The target is the ferric uptake regulation protein from Saezia sanguinis.

Target sequence: MEQKRSTKQRTAMLAVLQDAKRPLTPQEVLMLAQQDVPALGIATVYRNLKVLIEEGSIRMVELPGEAARYEAIHHEHDDHHHHFLCTQCTRAFDVHGCAEDFASLLPPGFKVKSHEITLYGLCADCVKAEKKKKH

Starting minibinder sequence: SEQLIRAMFYELFADVDYEDEQMRELNIEEIAAMIMERLGRRPLDEPEFFRRLLRMLRPLYREAVAEVRANRRQ

All structures and binding effects described here come from computation, not measurement.

Q: In binder helix 2, Glu30 lies against target Tyr46 and forms a salt bridge with target Lys50; in helix 3, Leu54 touches target Ala67. How does Glu30 to Tyr with Leu54 to Val look for binding?

A: Poor; predicted binding deteriorates, and the starting design remains the running best. The mutant has no reliable modelled placement, and neither replacement can be blamed alone.

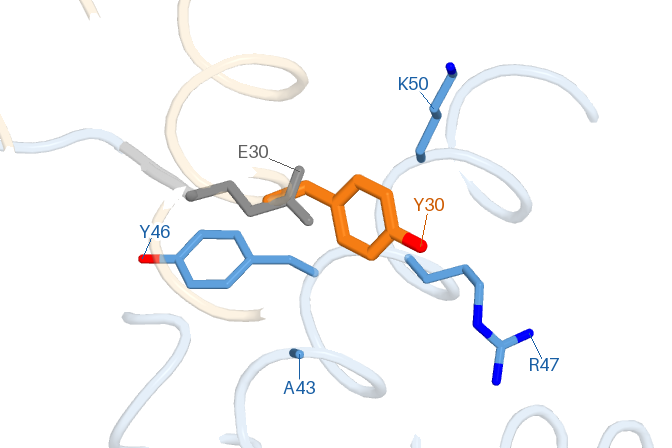
Glu30 to Tyr, with the old side chain gray, the new one orange, and target Ala43, Tyr46, Arg47 and Lys50 blue. These views use one predicted model apiece and draw its polar contacts as dashes; only those that persist from model to model count as bonds in the text.

Q: Binder Leu26, in helix 2, nestles among target Tyr46, Leu49, Lys50, Met60 and Tyr70, while loop residue Pro43 touches target Gln27. Should I prioritize Leu26 to Met with Pro43 to Ala?

A: No, deprioritize it; predicted binding falls sharply. No dependable complex emerges, though the longer, more flexible methionine may fit this patch poorly.

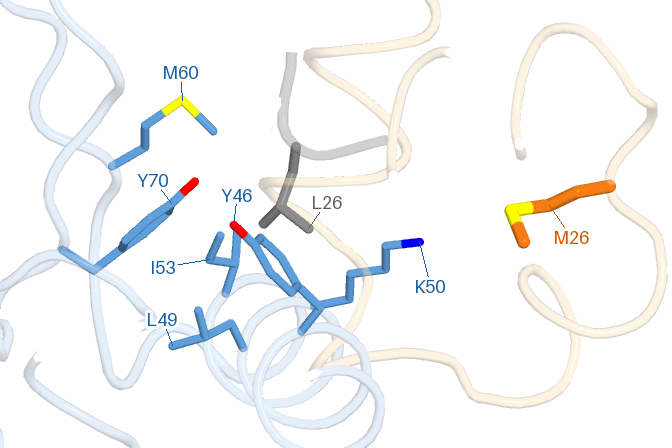
Leu26 to Met, overlaid on the earlier pose near target Tyr46, Leu49, Met60 and Tyr70.

Q: Binder loop residue Met23 rests against target Lys50, Ile53 and Glu54, and Pro43 against target Gln27. Is binding better with Met23 to Gln and Pro43 to Ala?

A: No, it is predicted to be about the same, and neither is kept. Gln23 still touches Lys50 and hydrogen-bonds to Glu54, perhaps offsetting lost packing. Ala43 retains the Gln27 contact, while binder Leu26 loses target Tyr70. Tolerance of Ala43 here suggests that Met26 is the previous mutant's main problem.

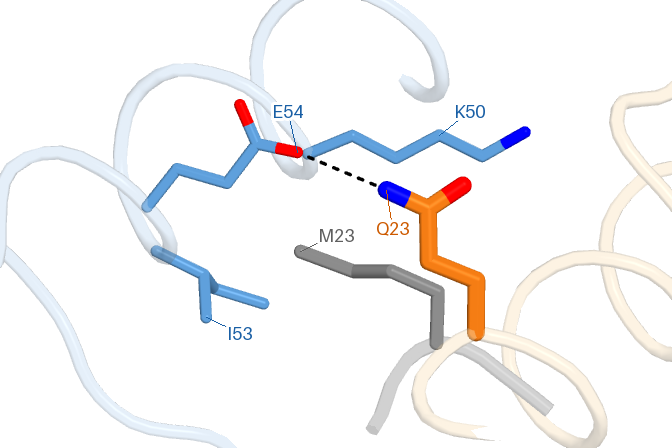
Met23 to Gln beside target Lys50, Ile53 and Glu54.

Q: Binder Ala33, in helix 2, touches target Tyr46, and Arg51, in helix 3, forms a salt bridge with target Glu66. Do Ala33 to Gln and Arg51 to Glu make a better binder?

A: No, a far worse one by prediction, with no trustworthy bound structure. Reversing the charge probably turns attraction to Glu66 into repulsion, and glutamine may crowd Tyr46, but the effects cannot be separated.

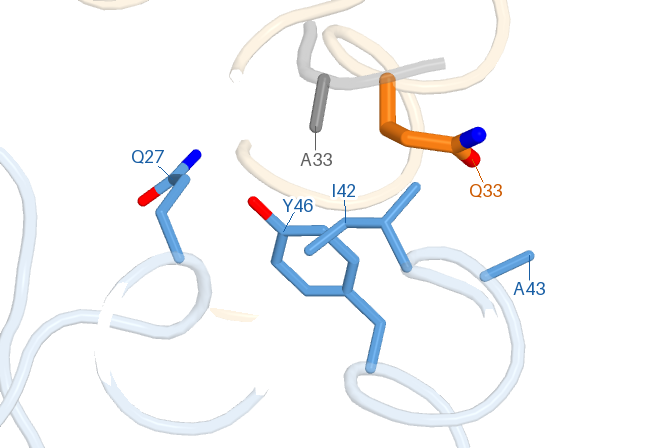
Ala33 to Gln near target Gln27, Ile42, Ala43 and Tyr46.

Q: Binder Phe49, in helix 3, has no consistent target contact. True or false: Phe49 to Arg changes binding very little.

A: True, as computed, and the running best stands. Arg49 also finds no lasting partner, which probably explains why such different chemistry matters so little. Elsewhere, binder Leu44 gains contact with target Met31.

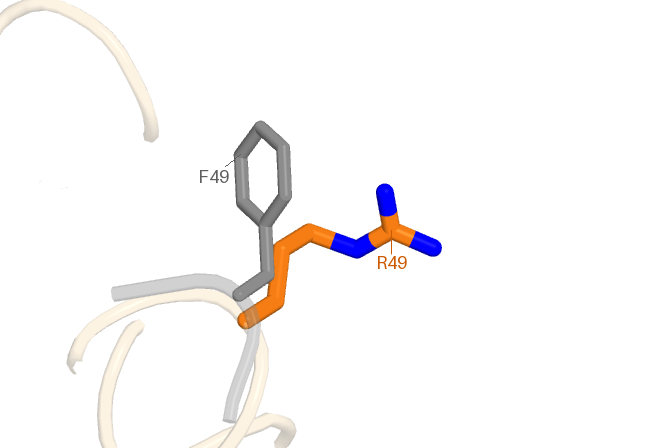
Phe49 to Arg, with no target residue near enough to draw.

Q: Binder Leu44, in a loop, touches target Gln27, and Leu54, in helix 3, touches target Ala67. Is the mutant with Leu44 to Phe and Leu54 to Phe worse at binding than the running best?

A: Yes, it is predicted to be worse. Its placement is uncertain; one or both rings may be too bulky where leucine fits.

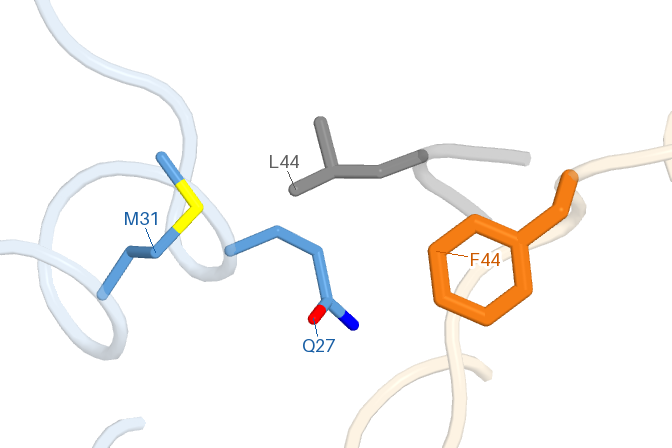
Leu44 to Phe, overlaid on the earlier pose beside target Gln27 and Met31.

Q: In a binder loop, Gln22 grazes target Ile53, while Met23 contacts target Lys50, Ile53 and Glu54. How does Gln22 to Val with Met23 to Tyr look?

A: Very poor; predicted binding deteriorates greatly, with no reliable contacts to explain why. Branched valine might restrict the loop, or rigid tyrosine might fit badly where flexible methionine and glutamine are accepted.

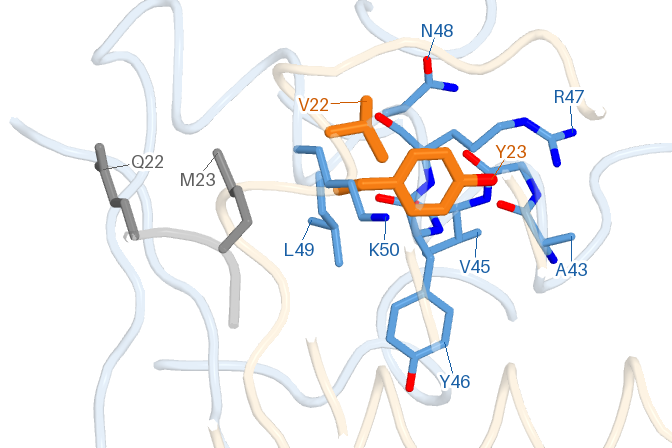
Gln22 to Val and Met23 to Tyr, overlaid on the earlier pose with target Ala43 through Lys50.

Q: Binder Asn27, in helix 2, hydrogen-bonds to target Lys50. Should I prioritize Asn27 to Phe when choosing binders to make?

A: No; expected binding falls steeply, and the model settles on no clear arrangement. Phenylalanine cannot accept that hydrogen bond, and its large nonpolar ring probably suits this spot poorly.

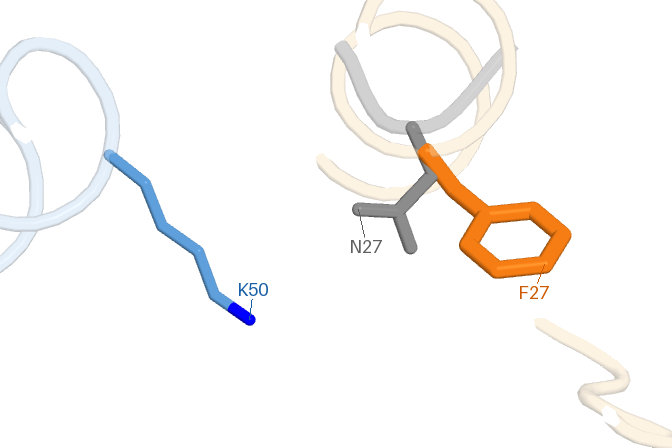
Asn27 to Phe beside target Lys50.

Q: In binder helix 2, Glu29 contacts target Tyr46 and Ala68, hydrogen-bonding to the latter's backbone. Glu30 touches Tyr46 and pairs with target Lys50. Is binding better with Glu29 to Gly and Glu30 to Tyr?

A: Yes, far better in the prediction, and this mutant becomes the running best. Gly29 only brushes Tyr46, while Tyr30 lies against target Tyr46 and Arg47. Binder Ala33 gains target Ile42 and Ala43, and binder Pro43 also reaches Ile42. Binder Leu26 loses Tyr46, and target Glu54 parts from binder Met23 and the like-charged Asp20.

Removing the side chain at 29 may let the helix settle so that the ring packs well. Tyr30 also appears in the weaker first mutant, so its value seems to depend on the accompanying replacement.

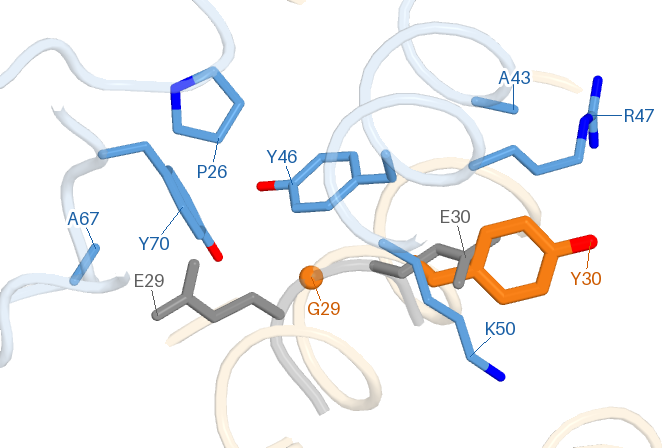
Glu29 to Gly and Glu30 to Tyr near target Ala43, Tyr46, Arg47 and Lys50.

Q: Binder Glu37, in helix 2, lightly touches target Ile42 and Ala43; Arg58, in helix 3, skims target Glu66 and Ala67. Do Glu37 to Pro and Arg58 to Tyr make a better binder?

A: No, the prediction is a much worse one. Neither new residue holds a target contact. Binder Phe50 loses target Gln27, although Met23 and Leu26 regain target Glu54 and Tyr70, respectively. Proline may distort the helix, and losing a positive charge near Glu66 may also hurt.

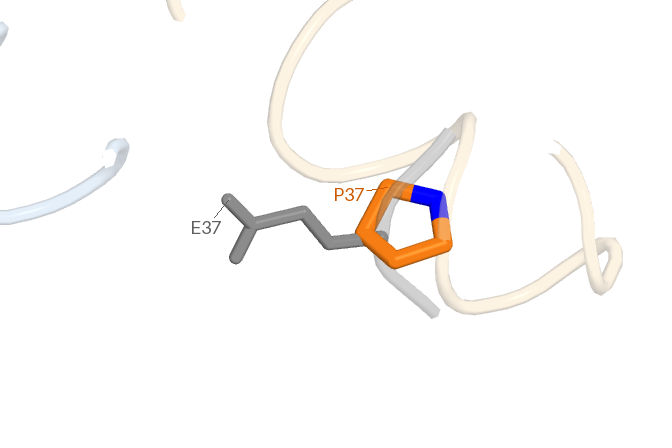
Glu37 to Pro, with the old binder overlaid on the new pose and no target residue near enough to draw.

Q: In the running best, helix 2 residue Leu26 contacts target Leu49 and Lys50. True or false: Leu26 to Asn changes binding very little.

A: False; predicted binding deteriorates. Asn26 hydrogen-bonds to target Tyr70, and the Gly29 backbone to target Tyr46. However, binder Ala33 loses target Ile42 and Ala43, Tyr30 trades target Arg47 for Ala43, and Asp20 again approaches target Glu54. The new hydrogen bonds apparently fail to repay the lost nonpolar packing.

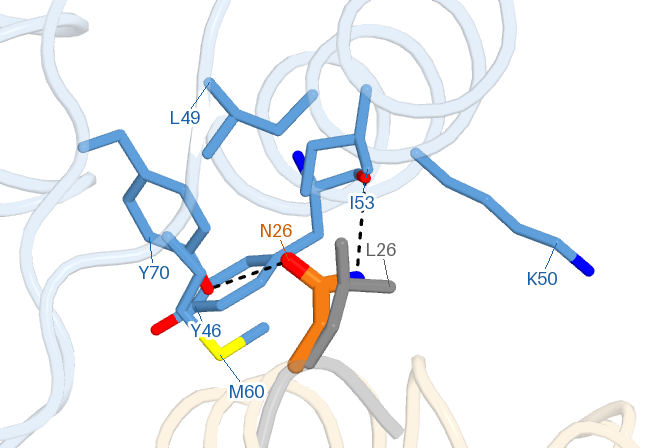
Leu26 to Asn among target Tyr46, Leu49, Lys50 and Tyr70.

Q: Starting again from binder Leu26 against target Leu49 and Lys50, is the Leu26 to Ala mutant worse at binding than the running best?

A: Yes, far worse as modelled. Ala26 scarcely reaches target Tyr46, Met60 and Tyr70. Binder Gly29, Tyr30 and Ala33 change contacts as they do with asparagine, and Asp17 gains a salt bridge to target Lys50. A lone methyl group probably leaves the patch underfilled.

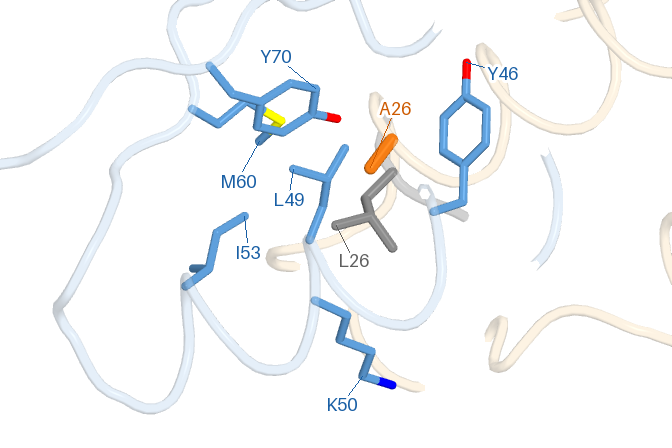
Leu26 to Ala among target Tyr46, Lys50, Met60 and Tyr70.

Q: For the same binder leucine, resting on target Leu49 and Lys50, how does Leu26 to Val look?

A: Promising: predicted binding improves, and Val26 joins the running best. It sits against target Tyr46, Lys50 and Tyr70, while binder Met23 regains target Glu54. A compact, branched hydrocarbon seems to fill the space that alanine cannot, while fitting by the tyrosines more easily than leucine.

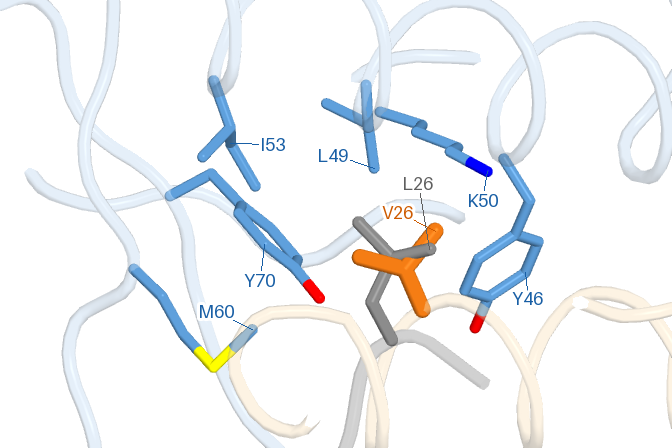
Leu26 to Val among target Tyr46, Leu49, Lys50 and Tyr70.

Q: In binder helix 2, Tyr30 now contacts target Ala43 and Tyr46, and Ala33 touches both of these plus target Ile42. Should I prioritize Tyr30 to Phe with Ala33 to Asp?

A: Yes; computed binding rises, and both replacements are carried forward. Phe30 keeps the same partners, suggesting that the hydroxyl is dispensable. Asp33 contacts target Gln27, Ile42 and Tyr46, hydrogen-bonding to Gln27 and Tyr46.

The binder shifts, adding hydrogen bonds from Asn27 to target Lys50 and from the Gly29 backbone to Tyr46. Binder Glu25 leaves target Ala68 and nears the like-charged target Glu62, while Pro43 and Leu44 lose target Ile42 and Leu30, respectively. The added hydrogen bonds plausibly outweigh these costs, though neither replacement is tested alone.

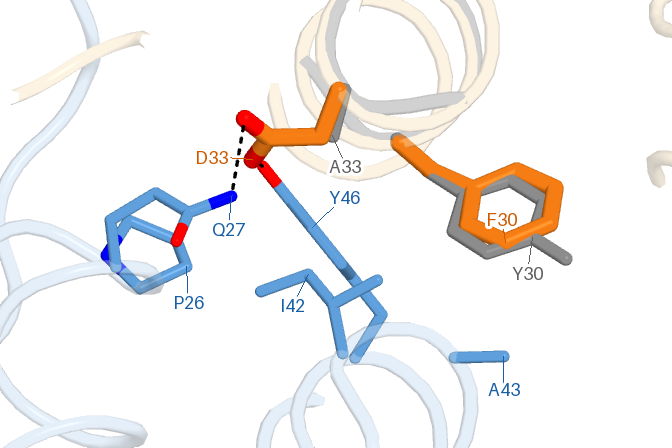
Tyr30 to Phe and Ala33 to Asp near target Gln27, Ile42, Ala43 and Tyr46, with the old binder overlaid on the new pose.

Q: In binder helix 2, Glu25 touches target Met60 and lies near target Glu62; Asp33 touches target Ile42 and hydrogen-bonds to target Gln27 and Tyr46. Is binding better with Glu25 to Asp and Asp33 to Met?

A: No, it is predicted to be far worse. The binder sits differently, and neither new residue keeps a stable contact. Methionine probably cannot replace aspartate's hydrogen bonds, and shortening residue 25 may contribute.

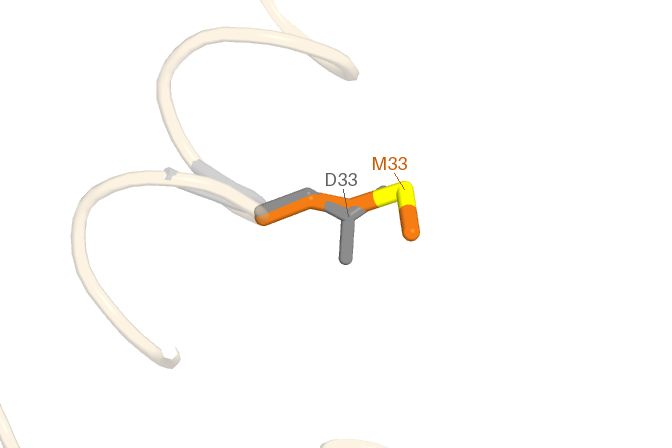
Asp33 to Met, with the old binder overlaid on the new pose and no target residue near enough to draw.

Q: Binder Phe30, in helix 2, rests on target Ala43 and Tyr46, and loop residue Leu44 on target Gln27. Is the mutant with Phe30 to Leu and Leu44 to Asn worse than the running best?

A: No, their predicted binding is comparable, and the running best stays. Binder Leu30 keeps both contacts, so an aromatic ring appears optional there. Asn44 only grazes Gln27, at little apparent cost.

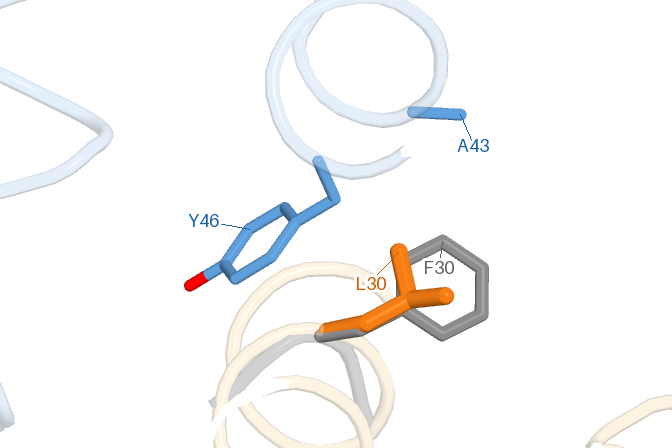
Phe30 to Leu beside target Ala43 and Tyr46.

The best design overall carries Leu26 to Val, Glu29 to Gly, Glu30 to Phe and Ala33 to Asp. It is predicted to bind far better than the starting design, with a confidently modelled interface.

Final sequence: SEQLIRAMFYELFADVDYEDEQMREVNIGFIADMIMERLGRRPLDEPEFFRRLLRMLRPLYREAVAEVRANRRQ

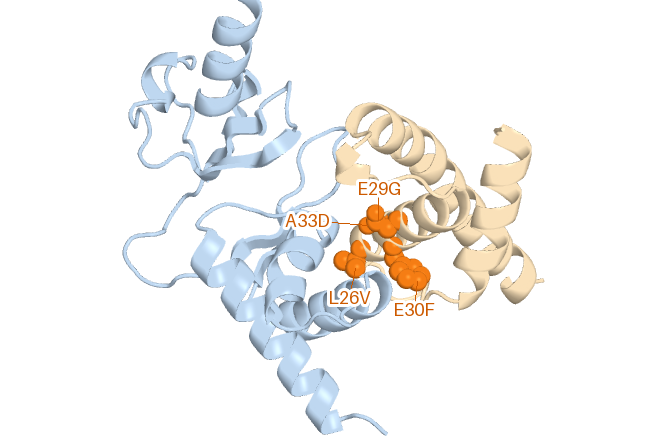
The whole final complex, with the target pale blue, the binder pale orange, and side chains that differ from the start as orange spheres.

The predictions favor a binder whose helix 2 fits closely around target Tyr46. That means compact, nonpolar valine at 26, glycine at 29 together with a sizable ring or leucine at 30, and aspartate at 33 to hydrogen-bond with target Gln27 and Tyr46. They also favor keeping binder Asn27 against target Lys50 and a flexible side chain at 23. On helix 3, Arg51 and Arg58 engage target Glu66, while Phe50 and Leu54 cover target Ala67. Binder positions 43 and 49 appear more forgiving.

The clearest things to avoid in the binder are alanine or asparagine at 26 and phenylalanine at 27. Paired replacements also cast suspicion on methionine at 26, long side chains at 33, proline at 37, a negative charge at 51 and changes of size at 54.